Designing a minibinder against a cyanobacterial MpsC domain-containing protein

The target was the Na+-translocating membrane potential-generating system MpsC domain-containing protein from Cyanobacteriota, and the sequence used may be only one domain of it.

Target sequence: MEIPKPTKGQLERNLSQRIQGLYRSYLESQPAEVACQIFDNKIAIVLDNFMTRPVQLLAEQGKRELAQQVRFNLNKALEPQLKALIEEVVGVPVIDWLSDAKLESGHIGTIAILAATPELGQEASTTAVKSEKAIADGDE

The binder was a minibinder of 65 residues, and the first template was this design.

Starting binder: MKKEEKAELRRFLGTLYSVKKRFQKQYIKALESEDPDPEVAKKKLKFIEESDKNIKKVKEVLEKQ

Modelled complex:
């Protein structure tokens, strides 16, 4: 029997933490929050408040559009590393990538399309039925 | 712009140079790939050019202060 597979929530939290670390490591800056949700063979990833301070400073100098162009450019530079990180964590290839950024809200939204649905462990809410049969396999 | 704010923007400029370096590495990697795709290399070159334009514009903001 192999190590139990992670639940959906565990995988999502792992992704969020690892993505935060990637931004911090490569850009010396990180979004205020990273939210990840896995559904079927897809992952939704939303970054909040990435590089908000430089955008504010440039906007005060009348250069809001420049700040947003730069923020988009920074995110594009990390795409290969983001894809590789996702593949490492979920165990399946990323086959498509759909991303956009909102100027006013400071959000970056991404949908990663996977080659297959990740293999997930069973959620805790179903555990009660299984505990008496456990058994099974193999044994303990 | 305040002295502290100029320093913050100058640090941001450093981040922009770092991003340009990342695109340069990606460009070289695309050229050295076992199965090179010219369109990938062209896209990376475009991002390098965009990085240079953004760096220039941020420098101009700092110069006006």
């Amino acid at each position: 029997m192999e190590i139990p597979k992670p639940t959906k929530g565990q995988l999502e939290r792992n992704l969020s933490q690892r993505i935060q670390g990637l931004y911090r490591s490569y850009l010396e800056s990180q979004p205020a929050e990273v939210a990840c949700q896995i559904f079927d063979n897809k992952i939704a990833i939303v970054l909040d408040n990435f590089m908000t301070r430089p955008v504010q400073l440039l906007a005060e100098q009348g250069k809001r559009e420049l700040a947003q162009q730069v923020r988009f450019n920074l995110n594009k530079a990390l795409e290969p590393q983001l894809k590789a990180l996702i593949e490492e964590v979920v165990g399946v290839p990323v086959i498509d990538w759909l991303s956009d950024a909102k100027l006013e809200s400071g959000h970056i939204g991404t949908i990663a399309i996977l080659a297959a649905t990740p293999e997930l462990g069973q959620e805790a809410s179903t555990t009660a039925v299984k505990s008496e049969k456990a058994i099974a396999d193999g044994d303990e | 712009m305040k002295k502290e704010e100029k320093a913050e923007l100058r640090r941001f400029l450093g981040t922009l140079y770092s991003v340009k370096k990342r695109f340069q590495k990606q460009y070289i990697k695309a050229l050295e790939s076992e199965d090179p795709d010219p369109e990938v290399a062209k896209k990376k070159l475009k991002f390098i050019e965009e990085s240079d334009k953004n760096i220039k514009k941020v420098k101009e903001v700092l110069e006006k202060q």

The site on the target is mostly helical. Leucines L57, L58, L66 and L74, with P54, V70 and A77, give it a greasy character, while R53, Q61, Q69, N73, K76 and Q81 add polar and charged groups. Loop residues E28, M51 and K63 also belong to it.

The starting binder laid two helices against this surface. On helix 1, binder E5 and E8 paired with target R53, L9 and F12 covered target L58, M51, P54 and V70, and F23 and Q26 reached the N73 to P80 stretch. On helix 2, binder S51, N54, K57 and V61 met target residues from L58 to N73. Everything below was judged from computed models of the complex and how well their interfaces scored; nothing was measured in a laboratory.

1. The first variant carried two mutations, K57A near the end of helix 2 and Q65R at the binder's C-terminal residue. It was predicted to bind worse, and the template stayed as it was. K57 had rested on target L66, and the shorter alanine still did. Q65 had hydrogen-bonded to target Q61, whereas R65 found no steady partner. The lost hydrogen bond may explain the result, but the two mutations were made together and their effects cannot be separated.

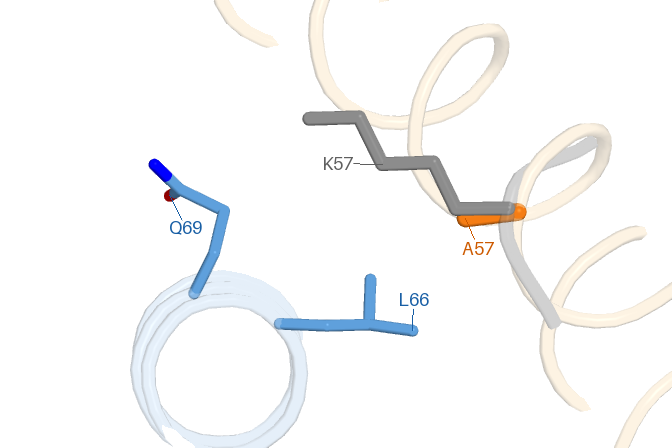
K57A in close-up, with the old side chain in gray, the new one in orange and target residues L66 and Q69 in blue. Each close-up shows one of several predicted models, with close polar atoms joined by dashes; the text counts only contacts that most of the models share.

2. The next variant was N54S, in the middle of helix 2. The calculation disfavored it, so N54 was kept. The asparagine had lain against target L66 and V70; serine made only faint contact with those two and with N73. Two hydrogen bonds elsewhere also disappeared, from binder S51 to target N73 and from binder Q65 to target Q61. Serine is smaller than asparagine, and it probably filled the space less well.

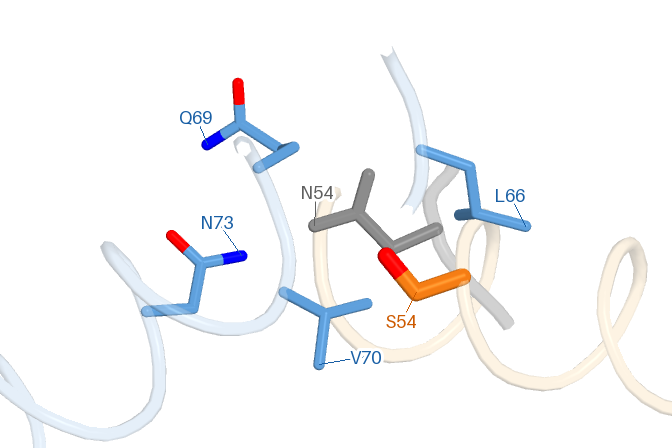
N54S in close-up, with target residues L66, Q69, V70 and N73.

3. Two mutations on helix 1 came next, E5D near its start and S18K near its middle. Together they were computed to be favorable, and both were carried into a new template. D5 kept the salt bridge to target R53 and the contact with L57, and no longer sat close to the like-charged E60. S18 had made only slight contact with target Y26, but K18 lay against L27 and E28 and formed a salt bridge with E28. Opposite charges meeting at E28 are a likely contributor, although this variant alone cannot divide the credit.

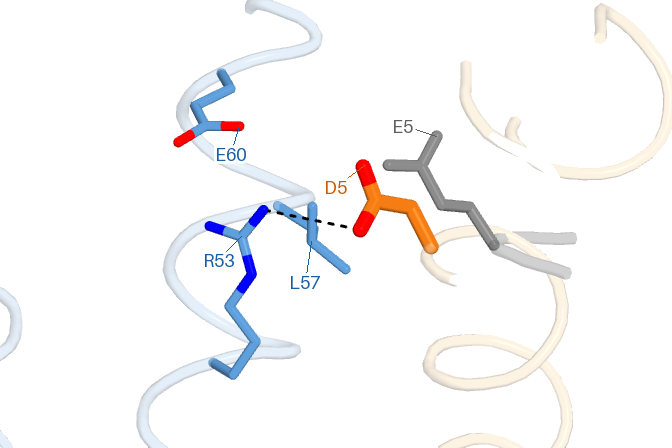
E5D in close-up, with target residues R53, L57 and E60.

4. F12A, on helix 1, removed a large aromatic ring. The modelled interface deteriorated, and F12 stayed. In the template the phenylalanine touched target M51, P54, V70 and L74; the alanine kept only P54. Binder L16 and V19 picked up contacts with V70 and L74, but K18 lost its packing against L27 and E28. The simplest inference is that alanine was too small to cover this nonpolar patch.

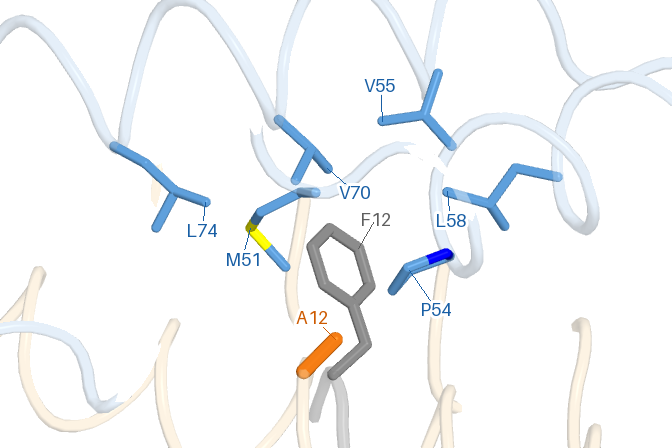
F12A in close-up, with target residues M51, P54, V55, L58, V70 and L74.

5. L9R placed a charged side chain one helical turn before F12. It was predicted to bind far worse, and the template was unchanged. L9 had been in contact with target P54, L57 and L58, all nonpolar, while R9 held on to L57 alone. Binder E8 regained a salt bridge with target R53, which evidently did not make up the difference. A positive charge is probably a poor match for so greasy a spot.

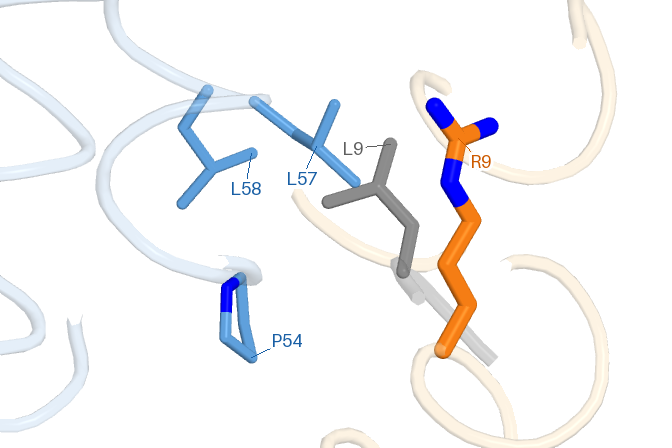
L9R in close-up, with target residues P54, L57 and L58.

6. D5Y exchanged the small acid near the start of helix 1 for a large aromatic. This was computed to be unfavorable, and D5 was retained. Y5 still rested on target L57 but gave up the salt bridge to R53. Binder E8 formed a salt bridge with that arginine instead, while losing its contact with P54. A bulky, mostly nonpolar ring may simply suit the surroundings of R53 less well than a compact polar group.

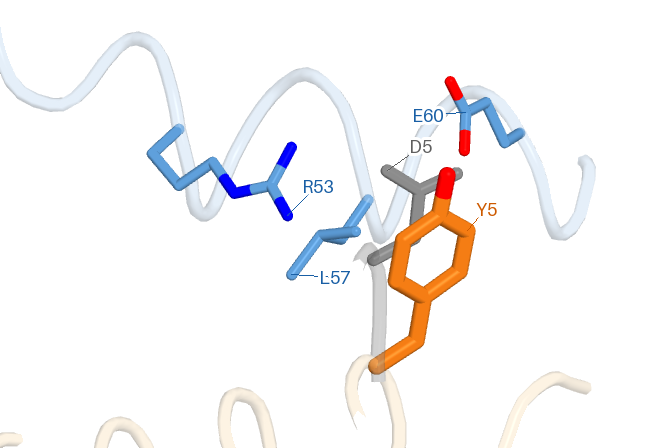
D5Y in close-up, with target residues R53, L57 and E60.

7. This variant combined K18A and Q26E, both on helix 1. It was predicted to bind worse, leaving the template as before. A18 kept a contact with target L27 but lost E28 altogether, including the salt bridge. Q26 had hydrogen-bonded to the backbone of target A77; E26 hydrogen-bonded to Q81 instead and still touched P80. Loss of the charge pair at E28 is a plausible cause, but the change at position 26 could have contributed as much.

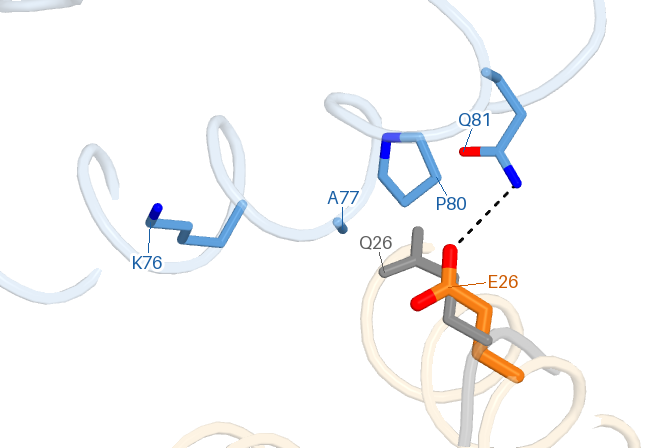
Q26E in close-up, with target residues K76, A77, P80 and Q81.

8. D5W tested the largest aromatic side chain at position 5. The calculation disfavored it too, and the aspartate remained. W5 touched target L57 and Q61, so it gained a neighbor, but the salt bridge to R53 was gone. Nearby, binder L9 lost its contacts with P54 and L57, and E8 no longer touched P54. The tryptophan's bulk may have disturbed these neighbors.

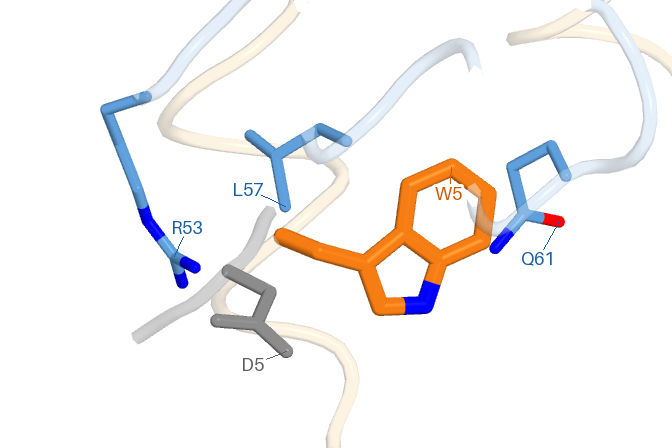
D5W in close-up, with target residues R53, L57 and Q61.

9. L13I on helix 1 and V58I on helix 2 were tried together. The modelled interface came out essentially level with the template, which was not replaced. Position 13 had no steady contact with the target before or after. At position 58, valine had touched target L58, and isoleucine reached L66 as well. Other contacts shifted in both directions, including the loss of K18 against L27. Both exchanges swap one nonpolar side chain for another, in keeping with so small an effect.

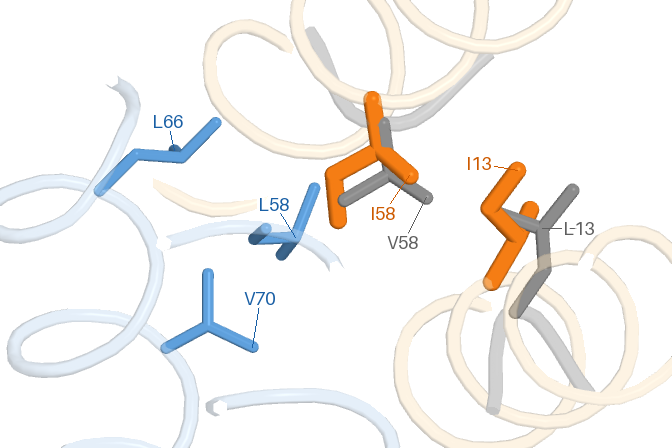
V58I and L13I in close-up, with target residues L58, L66 and V70.

10. D5E and N54F were introduced together, one on each helix. The pair was predicted to bind far worse, and neither was kept. E5 preserved the salt bridge to target R53 and the contact with L57, but again lay near the like-charged E60. F54 touched more of the target than asparagine had, adding Q69 and N73 to L66 and V70. The contacts therefore do not explain the large loss, and this variant by itself cannot say which mutation was responsible.

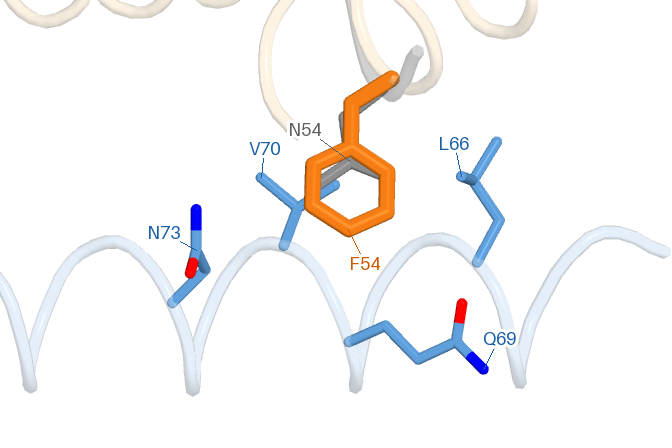
N54F in close-up, with target residues L66, Q69, V70 and N73.

11. D5V put a small nonpolar side chain at position 5. It was computed to be unfavorable, and D5 stayed in place. V5 kept the contact with target L57 and lost the salt bridge to R53. Binder E8 bridged to R53 in its stead, but E8 and L9 both lost P54. A purely nonpolar group beside a charged arginine is a likely mismatch.

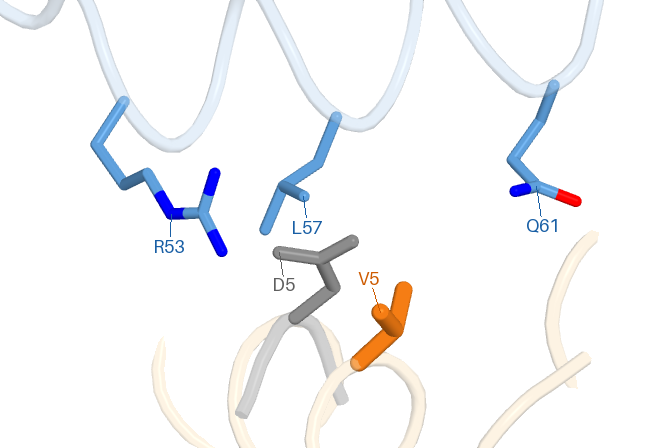
D5V in close-up, with target residues R53, L57 and Q61.

12. D5Q removed the charge at position 5 but kept a polar side chain. The calculation put it on a par with the template, which was left alone. Q5 still lay against target L57 without a salt bridge to R53, and binder E8 took up that salt bridge while giving up P54. Its own charge pair therefore seems dispensable at this position, perhaps because glutamine remains polar and E8 can serve R53.

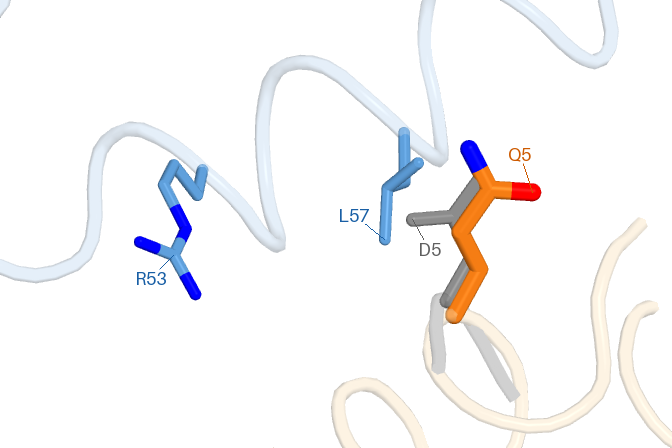
D5Q in close-up, with target residues R53 and L57.

13. F23M, toward the end of helix 1, replaced an aromatic ring with a flexible thioether chain. The variant was predicted to bind worse, and F23 was kept. The phenylalanine had touched target N73, K76 and A77, of which methionine held only A77. Binder L16 gained V70 and L74, while contacts of K18, V19 and R22 were lost. The narrower reach of methionine across this mixed patch is the probable reason.

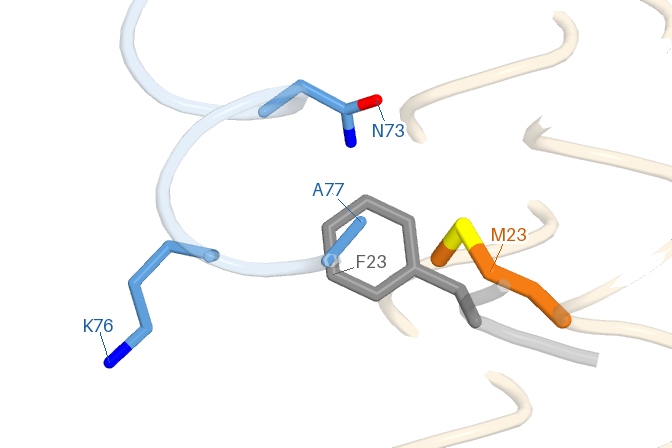
F23M in close-up, with target residues N73, K76 and A77.

14. F23M returned, this time with K64Y near the end of helix 2. The pair was also disfavored by the calculation, and the template held. M23 again touched only target A77. K64 had sat near the like-charged K63 of the target; Y64 removed that clash of charges but made no steady contact of its own. With F23M already unfavorable alone, there is no sign that K64Y rescued it.

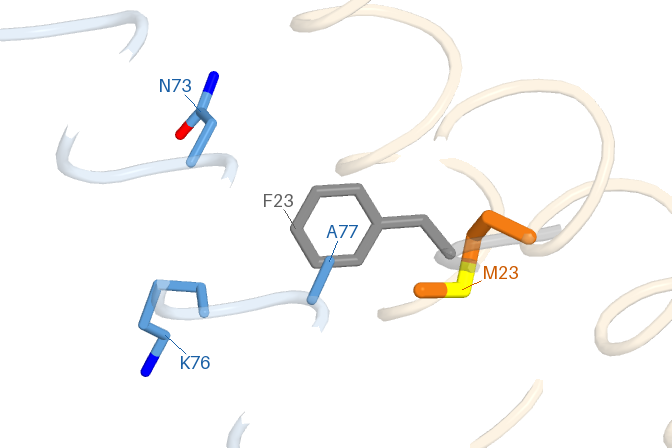
F23M in close-up, in the variant that also carried K64Y, with target residues N73, K76 and A77.

15. D5E, now on its own, restored the residue of the starting design. The modelled interface neither improved nor deteriorated appreciably, and D5 remained. E5 kept the salt bridge to target R53 and the contact with L57, with E60 again close by. Both acids can pair with R53, which fits the near-equal result. This also sheds light on earlier pairs: S18K probably supplied most of the gain made alongside E5D, and N54F, alone or in combination, probably caused most of the loss seen with D5E.

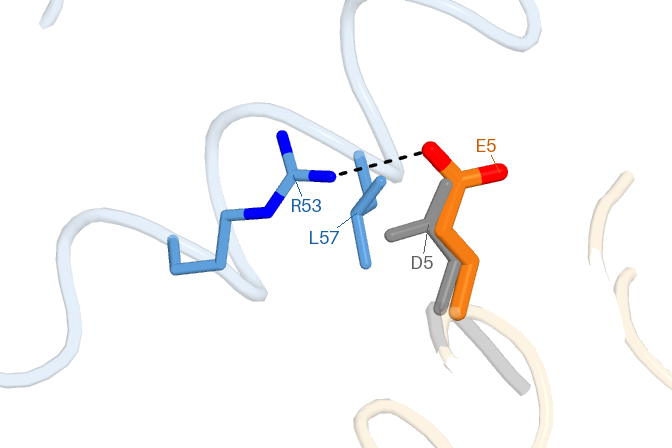
D5E in close-up, with target residues R53 and L57.

16. F12Y kept the aromatic ring on helix 1 and added a hydroxyl. It was predicted to bind worse, so F12 was retained. Y12 still touched target P54, V70 and L74 but lost M51, and binder K18 lost its packing against L27 and E28. The added polar group probably sits poorly against a largely nonpolar surface.

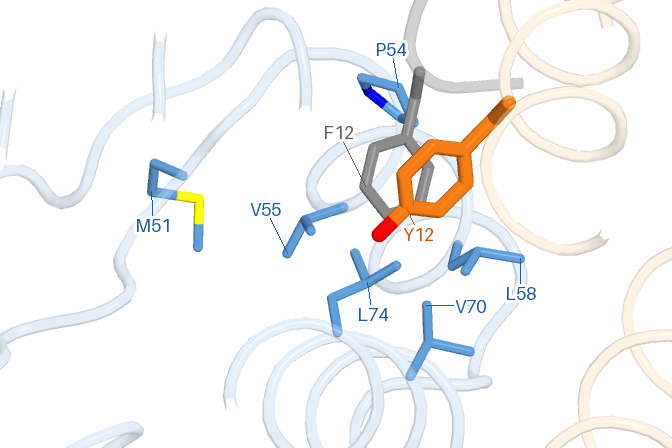
F12Y in close-up, with target residues M51, P54, V55, L58, V70 and L74.

17. F23H exchanged the phenylalanine for a smaller, polar aromatic. It was computed to be favorable, and H23 entered the template. Where F23 had only packed against target N73, K76 and A77, H23 formed hydrogen bonds to both the side chain and the backbone of N73 and kept its contacts with K76 and A77. Those hydrogen bonds are the likeliest source of the gain, since methionine, which could not supply them, lost N73 altogether.

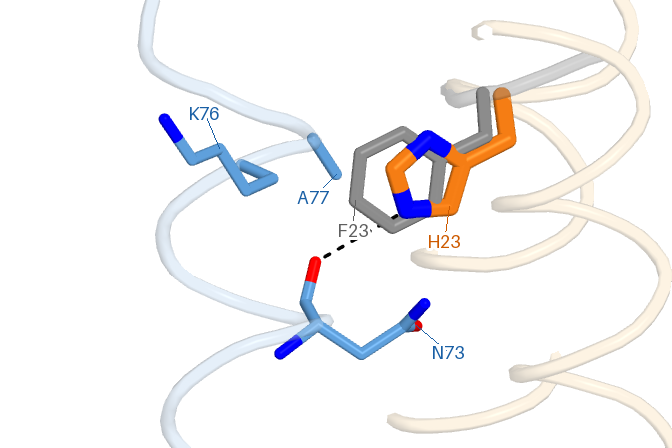
F23H in close-up, with target residues N73, K76 and A77.

The best design overall was this last template, which differs from the starting binder by E5D, S18K and F23H. It was predicted to bind better than the start, with a confidently modelled interface.

Final binder: MKKEDKAELRRFLGTLYKVKKRHQKQYIKALESEDPDPEVAKKKLKFIEESDKNIKKVKEVLEKQ

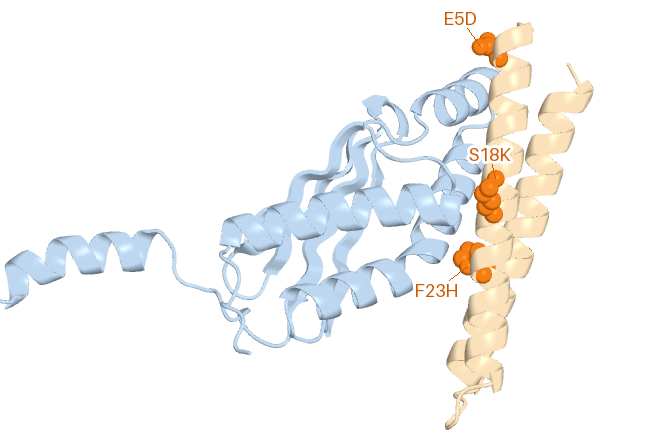
The whole final complex, with the target in pale blue, the binder in pale orange and the side chains that differ from the start as orange spheres.

What this target wants from a binder, as far as the predictions go, is a nonpolar core edged with well-placed polar groups. The core lies on helix 1. Position 9 favors leucine against target P54, L57 and L58, and a positive charge there should be avoided. Position 12 favors phenylalanine against M51, P54 and V70; alanine is too small, and even tyrosine's hydroxyl carries a predicted cost.

Around that core, polarity matters more. Position 5, beside target R53, accepts aspartate, glutamate or glutamine about equally, but not tyrosine, tryptophan or valine. Position 18 appears to favor lysine, which can pair with target E28, though it was only ever changed alongside another residue. Position 23 favors an aromatic that can also hydrogen-bond to N73: histidine was preferred to phenylalanine, and phenylalanine to methionine.

On helix 2, position 54 favors asparagine. Serine is predicted to be worse, and phenylalanine is probably much worse, although it was tested only with D5E. Q65 and Q26 are sensible to keep for their hydrogen bonds to Q61 and to the backbone of A77, but their replacements were never tested alone. Positions 13 and 58 tolerated isoleucine together, so they offer little to gain from that exchange. A useful general caution is that extra contacts did not guarantee a better prediction, as W5 and F54 both showed; the character of each contact deserves as much attention as the number.